Target, a segment of human spectrin beta chain, non-erythrocytic 5 (SPTBN5): TPTMEGSLEFKQHLLPGGRQPSSSSWDSCRGNLQGSSLSLFLDERMAAEKVASIALLDLTGARCERLRGRHGRKHTFSLRLTSGAEILFAAPSEEQAESWWRALGSTAA

Starting binder, a nanobody (VHH): EVQVVESGGGLVQPGGSLRLSCAASGFTFSNYDYAMGWYRQAPGNQHERVAIITSGGSTNYPDSVKGRFTISRDNAKNTGYLQMNSLKSEDTAVYYCATRVPYTFSGIWDYWGQGTQVTVSS

Predicted structure:
Amino acid sequence: TPTMEGSLEFKQHLLPGGRQPSSSSWDSCRGNLQGSSLSLFLDERMAAEKVASIALLDLTGARCERLRGRHGRKHTFSLRLTSGAEILFAAPSEEQAESWWRALGSTAA
Amino acid sequence: EVQVVESGGGLVQPGGSLRLSCAASGFTFSNYDYAMGWYRQAPGNQHERVAIITSGGSTNYPDSVKGRFTISRDNAKNTGYLQMNSLKSEDTAVYYCATRVPYTFSGIWDYWGQGTQVTVSS
Repeated sequence: TPTMEGSLEFKQHLLPGGRQPSSSSWDSCRGNLQGSSLSLFLDERMAAEKVASIALLDLTGARCERLRGRHGRKHTFSLRLTSGAEILFAAPSEEQAESWWRALGSTAA
Repeated sequence: EVQVVESGGGLVQPGGSLRLSCAASGFTFSNYDYAMGWYRQAPGNQHERVAIITSGGSTNYPDSVKGRFTISRDNAKNTGYLQMNSLKSEDTAVYYCATRVPYTFSGIWDYWGQGTQVTVSS
């Protein structure tokens, strides 16, 4: 049973090693937090069937920060991985962004 | 060092076709754990995903290109492809290939190419 699950938009802000990507844009996914892992799926069906995620992010040692009105979205938070990668997320509402932030923060220790 | 390099862009008339290639070096696509995406950016504010193929082989396209674009990969050649048919002027953009290697050390995308220009003009 996942700790948290829901629709998110994401944007690759920094690549592993802290490098700037050549291109970066917001995209849609379904997030599924389970244990110390955040899985991102292309849509709700793939998430429900747990087939072929587009990413599985290890949250061990990660840092999660709430953002406010940055990068063209309102309900955002960032996730900085120990690899140096940084992914921005946007939730459909402020309440959901807060929920994600709290869940990710408690997991990332 | 891992690199991905796009090719196959160019000038094409509306209704035409192009096939973009994404050649990888420094790792091998034969592992199911690799995923690939094609993204495009037009001058101004048009950033968007145009295709993803997941490590399990599932594909996803936005409505703007569905039915016209097809992503594929040839693991033996270490190369991914974007077949673009029925091109429209609004498809004009720089097209980028992005790839994800085995996820134990990754973000969402680990590598991006430098892009290849596609221009659709009569």

All structures and binding outcomes described here were predicted by computation, and none came from an experiment. Residues are numbered sequentially along each chain, not by an antibody scheme.

The site combined hydrophobic strand residues with neighboring loops. In the starting model, binder I108 in CDR3 lay against target F10, L40, A55 and I87, and binder R100 also touched A55. Binder I108 and W109 made backbone hydrogen bonds to target Q12. In CDR2, binder I52, T54 and N60 together covered target L42, A52 and I54. The framework met a more polar patch: binder Y39 and R49 engaged target D27, the latter through a salt bridge, while binder H47, Y96, W112 and G113 lined target S22, S23 and S25. Each design was built on and compared with the best so far, called the baseline.

Design 1 combined V101->G and P102->D in CDR3, where neither original residue had a stable contact with the target. It came out behind the starting binder in the prediction and was dropped. The new residues made no stable contact either, although binder W112 gained one with target S22. The cost may have arisen from altered loop shape or the added charge, and the two substitutions could not be separated.

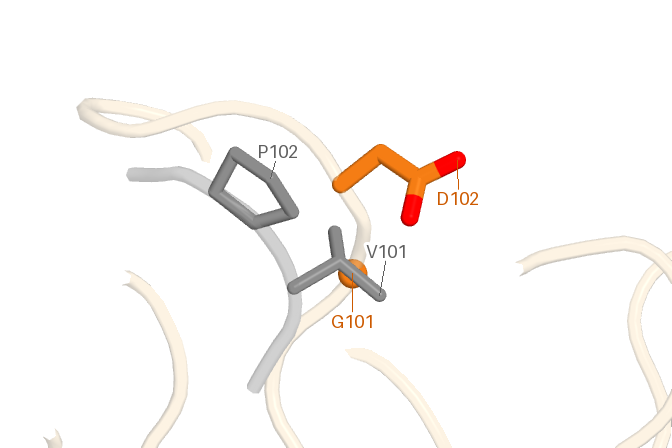
V101->G and P102->D, with old side chains in gray and new ones in orange; target residues, blue in close-ups, are too distant to be drawn here. Only one of the repeated predictions is pictured each time, with dashes for its possible hydrogen bonds; the description keeps to bonds found in a majority of the models.

Design 2 carried P102->G alone, replacing the same non-contacting proline. Predicted binding was improved, and this became the baseline. G102 had no lasting contact, but the interface shifted around it. Binder F105 now lay against target L56 and D58, and binder H47 formed a backbone hydrogen bond to target S25. Binder Y39 lost its bond to target D27, and binder R100 left target A55. Exchanging a rigid proline for a flexible glycine probably let CDR3 settle against the target strand.

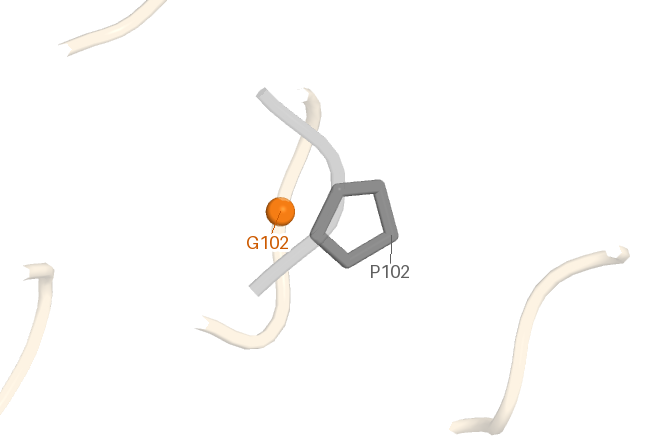
P102->G, with the old binder superimposed on the new pose and no target residue near enough to show.

In design 3, Y34->M replaced a CDR1 tyrosine that had no persistent target contact. The prediction was essentially unchanged, so the baseline stayed. M34 likewise found no partner, while binder R49 gained packing against target D27 and binder Y96 lost it with target S23. The aromatic ring at position 34 appeared dispensable.

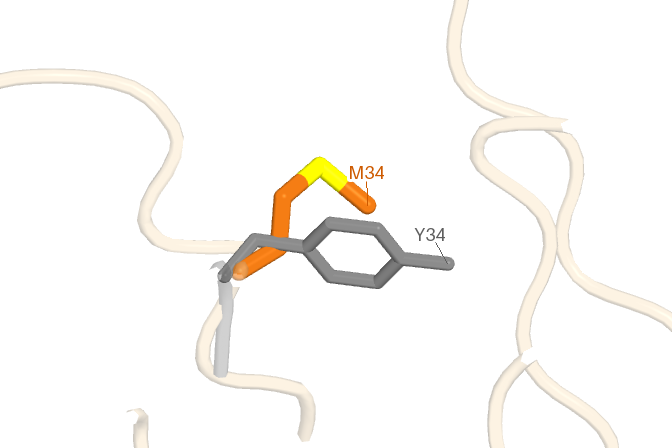
Y34->M, with no target residue within drawing range.

Design 4 paired S58->D in CDR2 with G102->D. The serine had only grazed target A52, and the glycine had no regular partner. This design was predicted to bind more weakly and was set aside. Binder D58 rested against target A52 and binder H47 against target S25, while D102 made no stable contact. These added contacts did not explain the loss. Aspartate at 102, shared with design 1, was a plausible cause, though binder D58 could also have contributed.

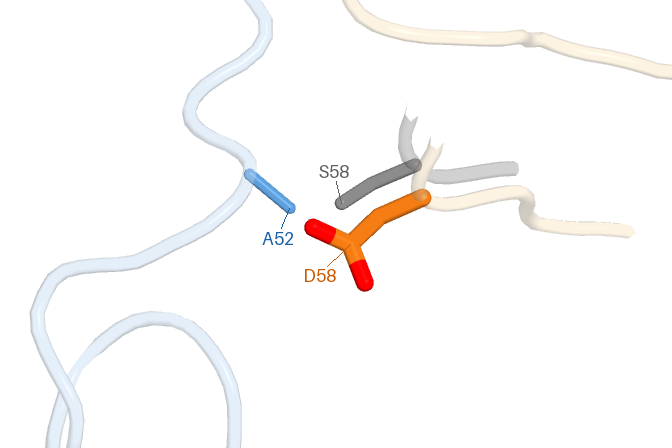
S58->D beside target A52.

Design 5 made G102->D and Y103->F, at two CDR3 positions without stable target contacts. Predicted binding was greatly reduced, and neither substitution was kept. F103 reached target L56 and binder R49 packed against target D27, but binder F105 lost its contact with target D58. One reading is that the loop rearranged unfavorably, at a cost the new hydrophobic contact could not repay.

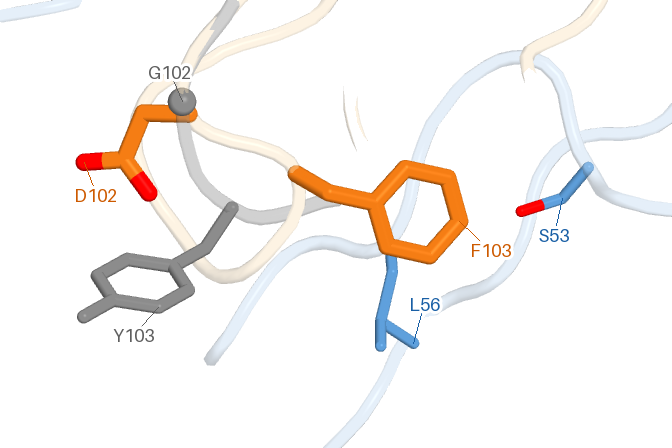
Y103->F and G102->D with target S53 and L56, the old binder overlaid on the new pose.

Design 6 combined G102->D with W109->F. The glycine had no direct role at the interface, whereas the tryptophan made a backbone hydrogen bond to target Q12. The design came out far behind in the prediction and was discarded. It could not be placed reliably on the target, so its contacts could not be read. Phenylalanine retains the same backbone groups, but its smaller ring may have supported the loop less well. Aspartate at 102 had now appeared in four designs that lost ground, which made it a strong suspect, although it was not tested alone.

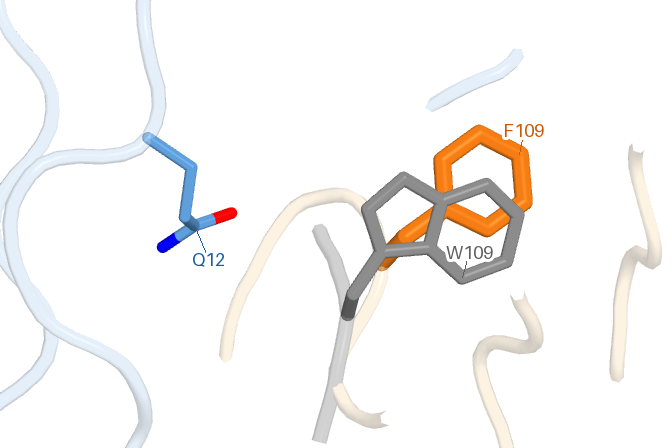
W109->F with target Q12.

Design 7 introduced Y34->V and T54->V. Binder Y34 had no steady partner, and binder T54 lay against target A52. The pair was predicted to bind more tightly and was carried forward. V54 kept the contact with target A52, and V34 remained without one. Elsewhere, binder I108 gained packing against target I54, and binder Y96 parted from target S23. Valine resembles threonine with a methyl in place of the hydroxyl, which may better suit an alanine neighbor, but an indirect effect of V34 was also possible.

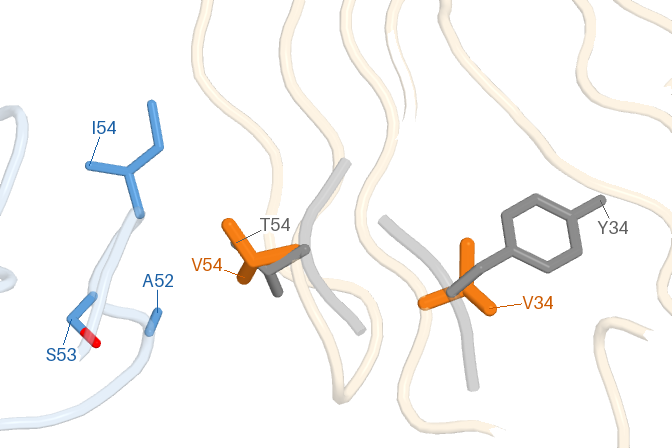
T54->V and Y34->V with target A52, S53 and I54.

In design 8, S106->R replaced a CDR3 serine that made a backbone hydrogen bond to target S83. It came out about level in the prediction, and serine was retained. R106 preserved the bond and lay against target P16 and S83. Binder T59 added a backbone hydrogen bond to target R45, and binder F105 touched target L57. The new arginine also approached the positive charge of target R19, so repulsion may have offset some of the added packing.

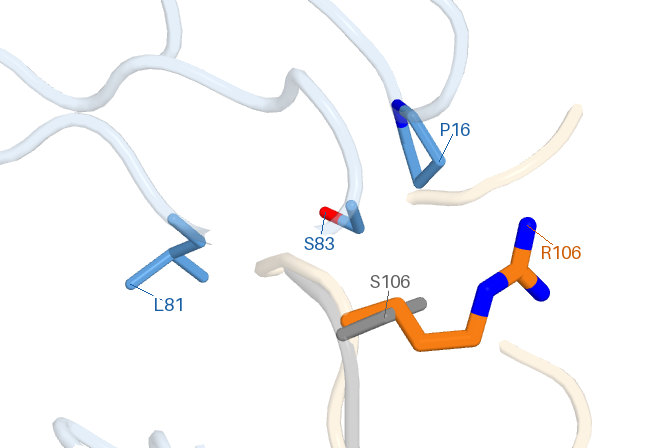
S106->R with target P16, L81 and S83.

Design 9 tested T104->S, at a CDR3 threonine with no consistent target contact. Predicted binding was about the same, and the baseline stood. S104 only brushed target L56. Binder R49, S58 and T59 gained contacts with target D27, V51 and R45, respectively, while binder I108 lost target I54. The threonine methyl group seemed to matter little.

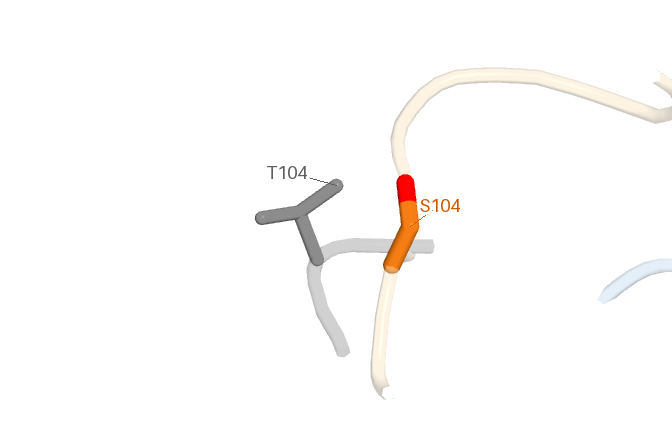
T104->S, with no target residue close enough to appear.

Design 10 brought together D33->G in CDR1 with Y103->T and G107->A in CDR3. Binder D33 and Y103 had no stable contacts, and G107 lightly touched target Q12, A55, L57, L81 and A85. The design came out ahead in the prediction, and all three substitutions entered the baseline. A107 rested against target P16, and binder F105 formed a backbone-to-backbone hydrogen bond with target D58. G33 and T103 had no lasting partners. The alanine methyl may have filled a small space and steadied the loop along the target strand, but the gain could not be assigned to any one substitution.

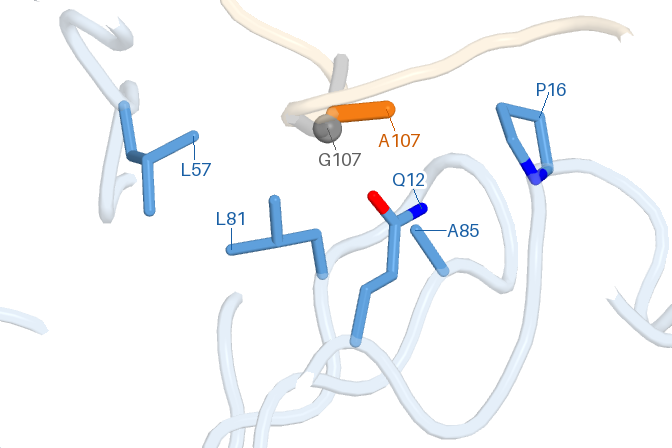
G107->A among target Q12, P16, L57, L81 and A85.

Design 11 applied V34->M and S106->R. The valine had no regular target contact, and the serine still made its backbone bond to target S83. Predicted binding was effectively unchanged, and neither was adopted. M34 made no stable contact, while R106 again kept the bond and lay against target P16 and S83. No close approach to target R19 was noted this time, which suggested that the extra packing was simply worth little.

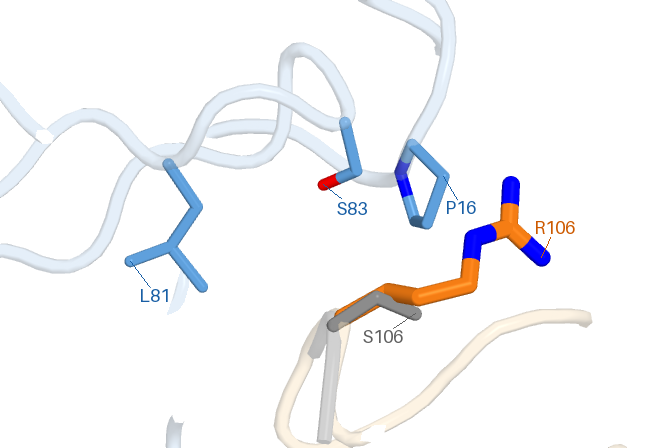
S106->R near target P16, L81 and S83.

Design 12 joined Y32->S, at a CDR1 position with no steady contact, to S106->R, at the serine bonded to target S83. It was predicted to bind about as tightly as the baseline, which was kept. S32 did not engage the target. R106 touched target P16 and retained the bond to S83, and binder F105 gained a backbone-to-backbone bond with target L56. Across the three arginine designs, the backbone bond at 106 persisted and the longer side chain brought no apparent benefit.

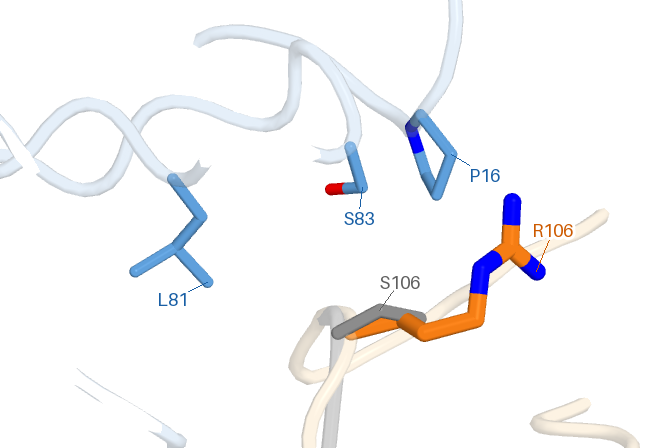
S106->R shown alongside target P16, L81 and S83.

Design 13 combined V101->G with F105->Y. Binder V101 had no stable partner, whereas F105 lay against target L56 and paired with the backbone of target D58. The prediction placed it roughly even with the baseline, and it was not taken forward. G101 made no lasting contact. Y105 packed against target L56 and D58 and bonded to both backbones. Binder T104 also paired with the L56 backbone, and binder V54 reached target M46. However, binder R49 lost packing with target L42, as did binder I108 with target Q12, so gains and losses may have canceled.

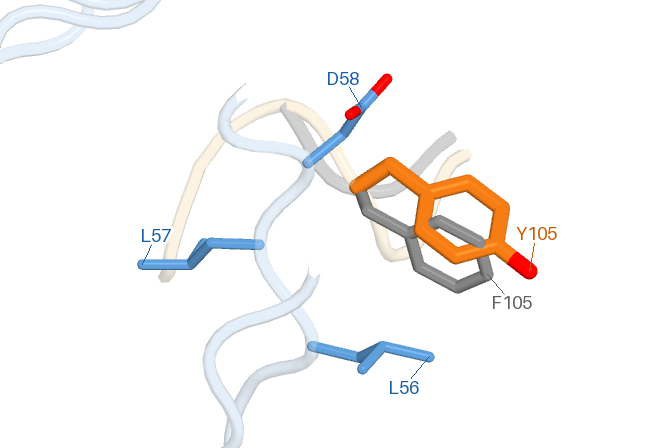
F105->Y with target L56, L57 and D58.

Design 14 made F105->Y alone, changing the residue that touched target L56 and bonded to target D58. Predicted binding showed no clear change, and phenylalanine stayed. Y105 lay against target L56 and L57 and kept the backbone bond to D58. Either aromatic ring appeared to serve, with no evident advantage from the hydroxyl. Comparison with design 13 also suggested that V101->G was close to neutral in this setting.

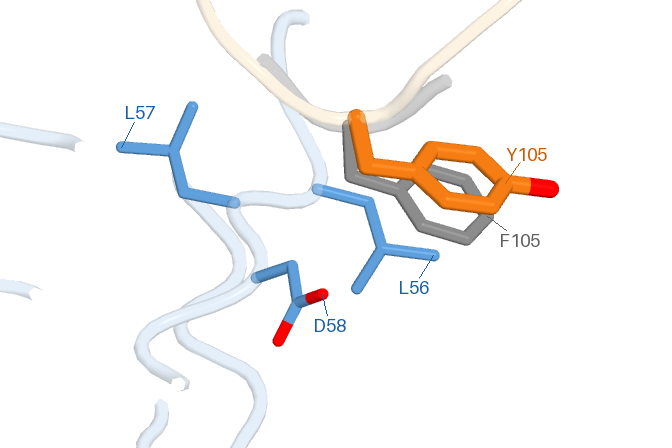
F105->Y next to target L56, L57 and D58.

The best overall was design 10, which was predicted to bind far more tightly than the starting nanobody and had a confidently modelled interface. It carried D33->G, Y34->V, T54->V, P102->G, Y103->T and G107->A.

Final binder: EVQVVESGGGLVQPGGSLRLSCAASGFTFSNYGVAMGWYRQAPGNQHERVAIIVSGGSTNYPDSVKGRFTISRDNAKNTGYLQMNSLKSEDTAVYYCATRVGTTFSAIWDYWGQGTQVTVSS

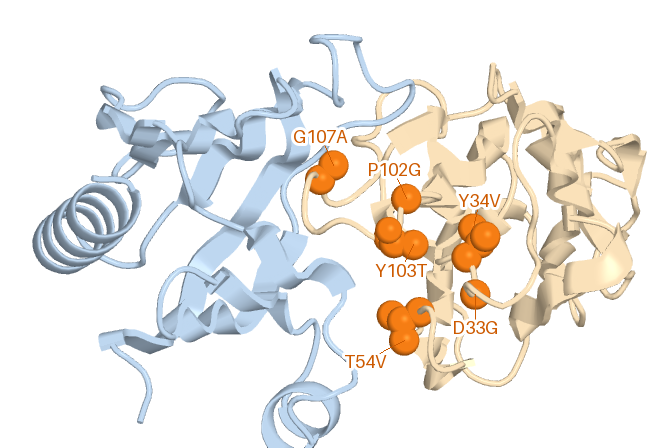
The whole final complex, with the target in pale blue, the binder in pale orange and side chains that differ from the start as orange spheres.

Taken together, the predictions favored a binder whose CDR3 combined hydrophobic packing with backbone hydrogen bonds. Binder I108, which was never varied, sat among target F10, Q12, L40, I54 and I87, and an aromatic residue at binder 105 covered target L56. Backbone bonds linked binder 105 to target D58, binder 106 to target S83, binder 108 and 109 to target Q12, and binder 110 to target R19. Outside CDR3, binder I52 and N60 covered target L42, the positive binder R49 paired with target D27, and binder H47, Y96 and W112 lay along the target loop around S22 and S23. These roles outside CDR3 also rested on the models alone, without substitutions to test them.

The clearest preference was for glycine over proline at binder 102, a position without stable target contact. Small nonpolar side chains at binder 54 and 107, near target A52 and P16 respectively, were favored as parts of combined substitutions. Serine at 104, tyrosine at 105 and arginine at 106 brought new contacts without improving predicted binding. The predictions argued for avoiding aspartate at 102 and, less certainly because each was tried only alongside it, phenylalanine at 103 or in place of W109.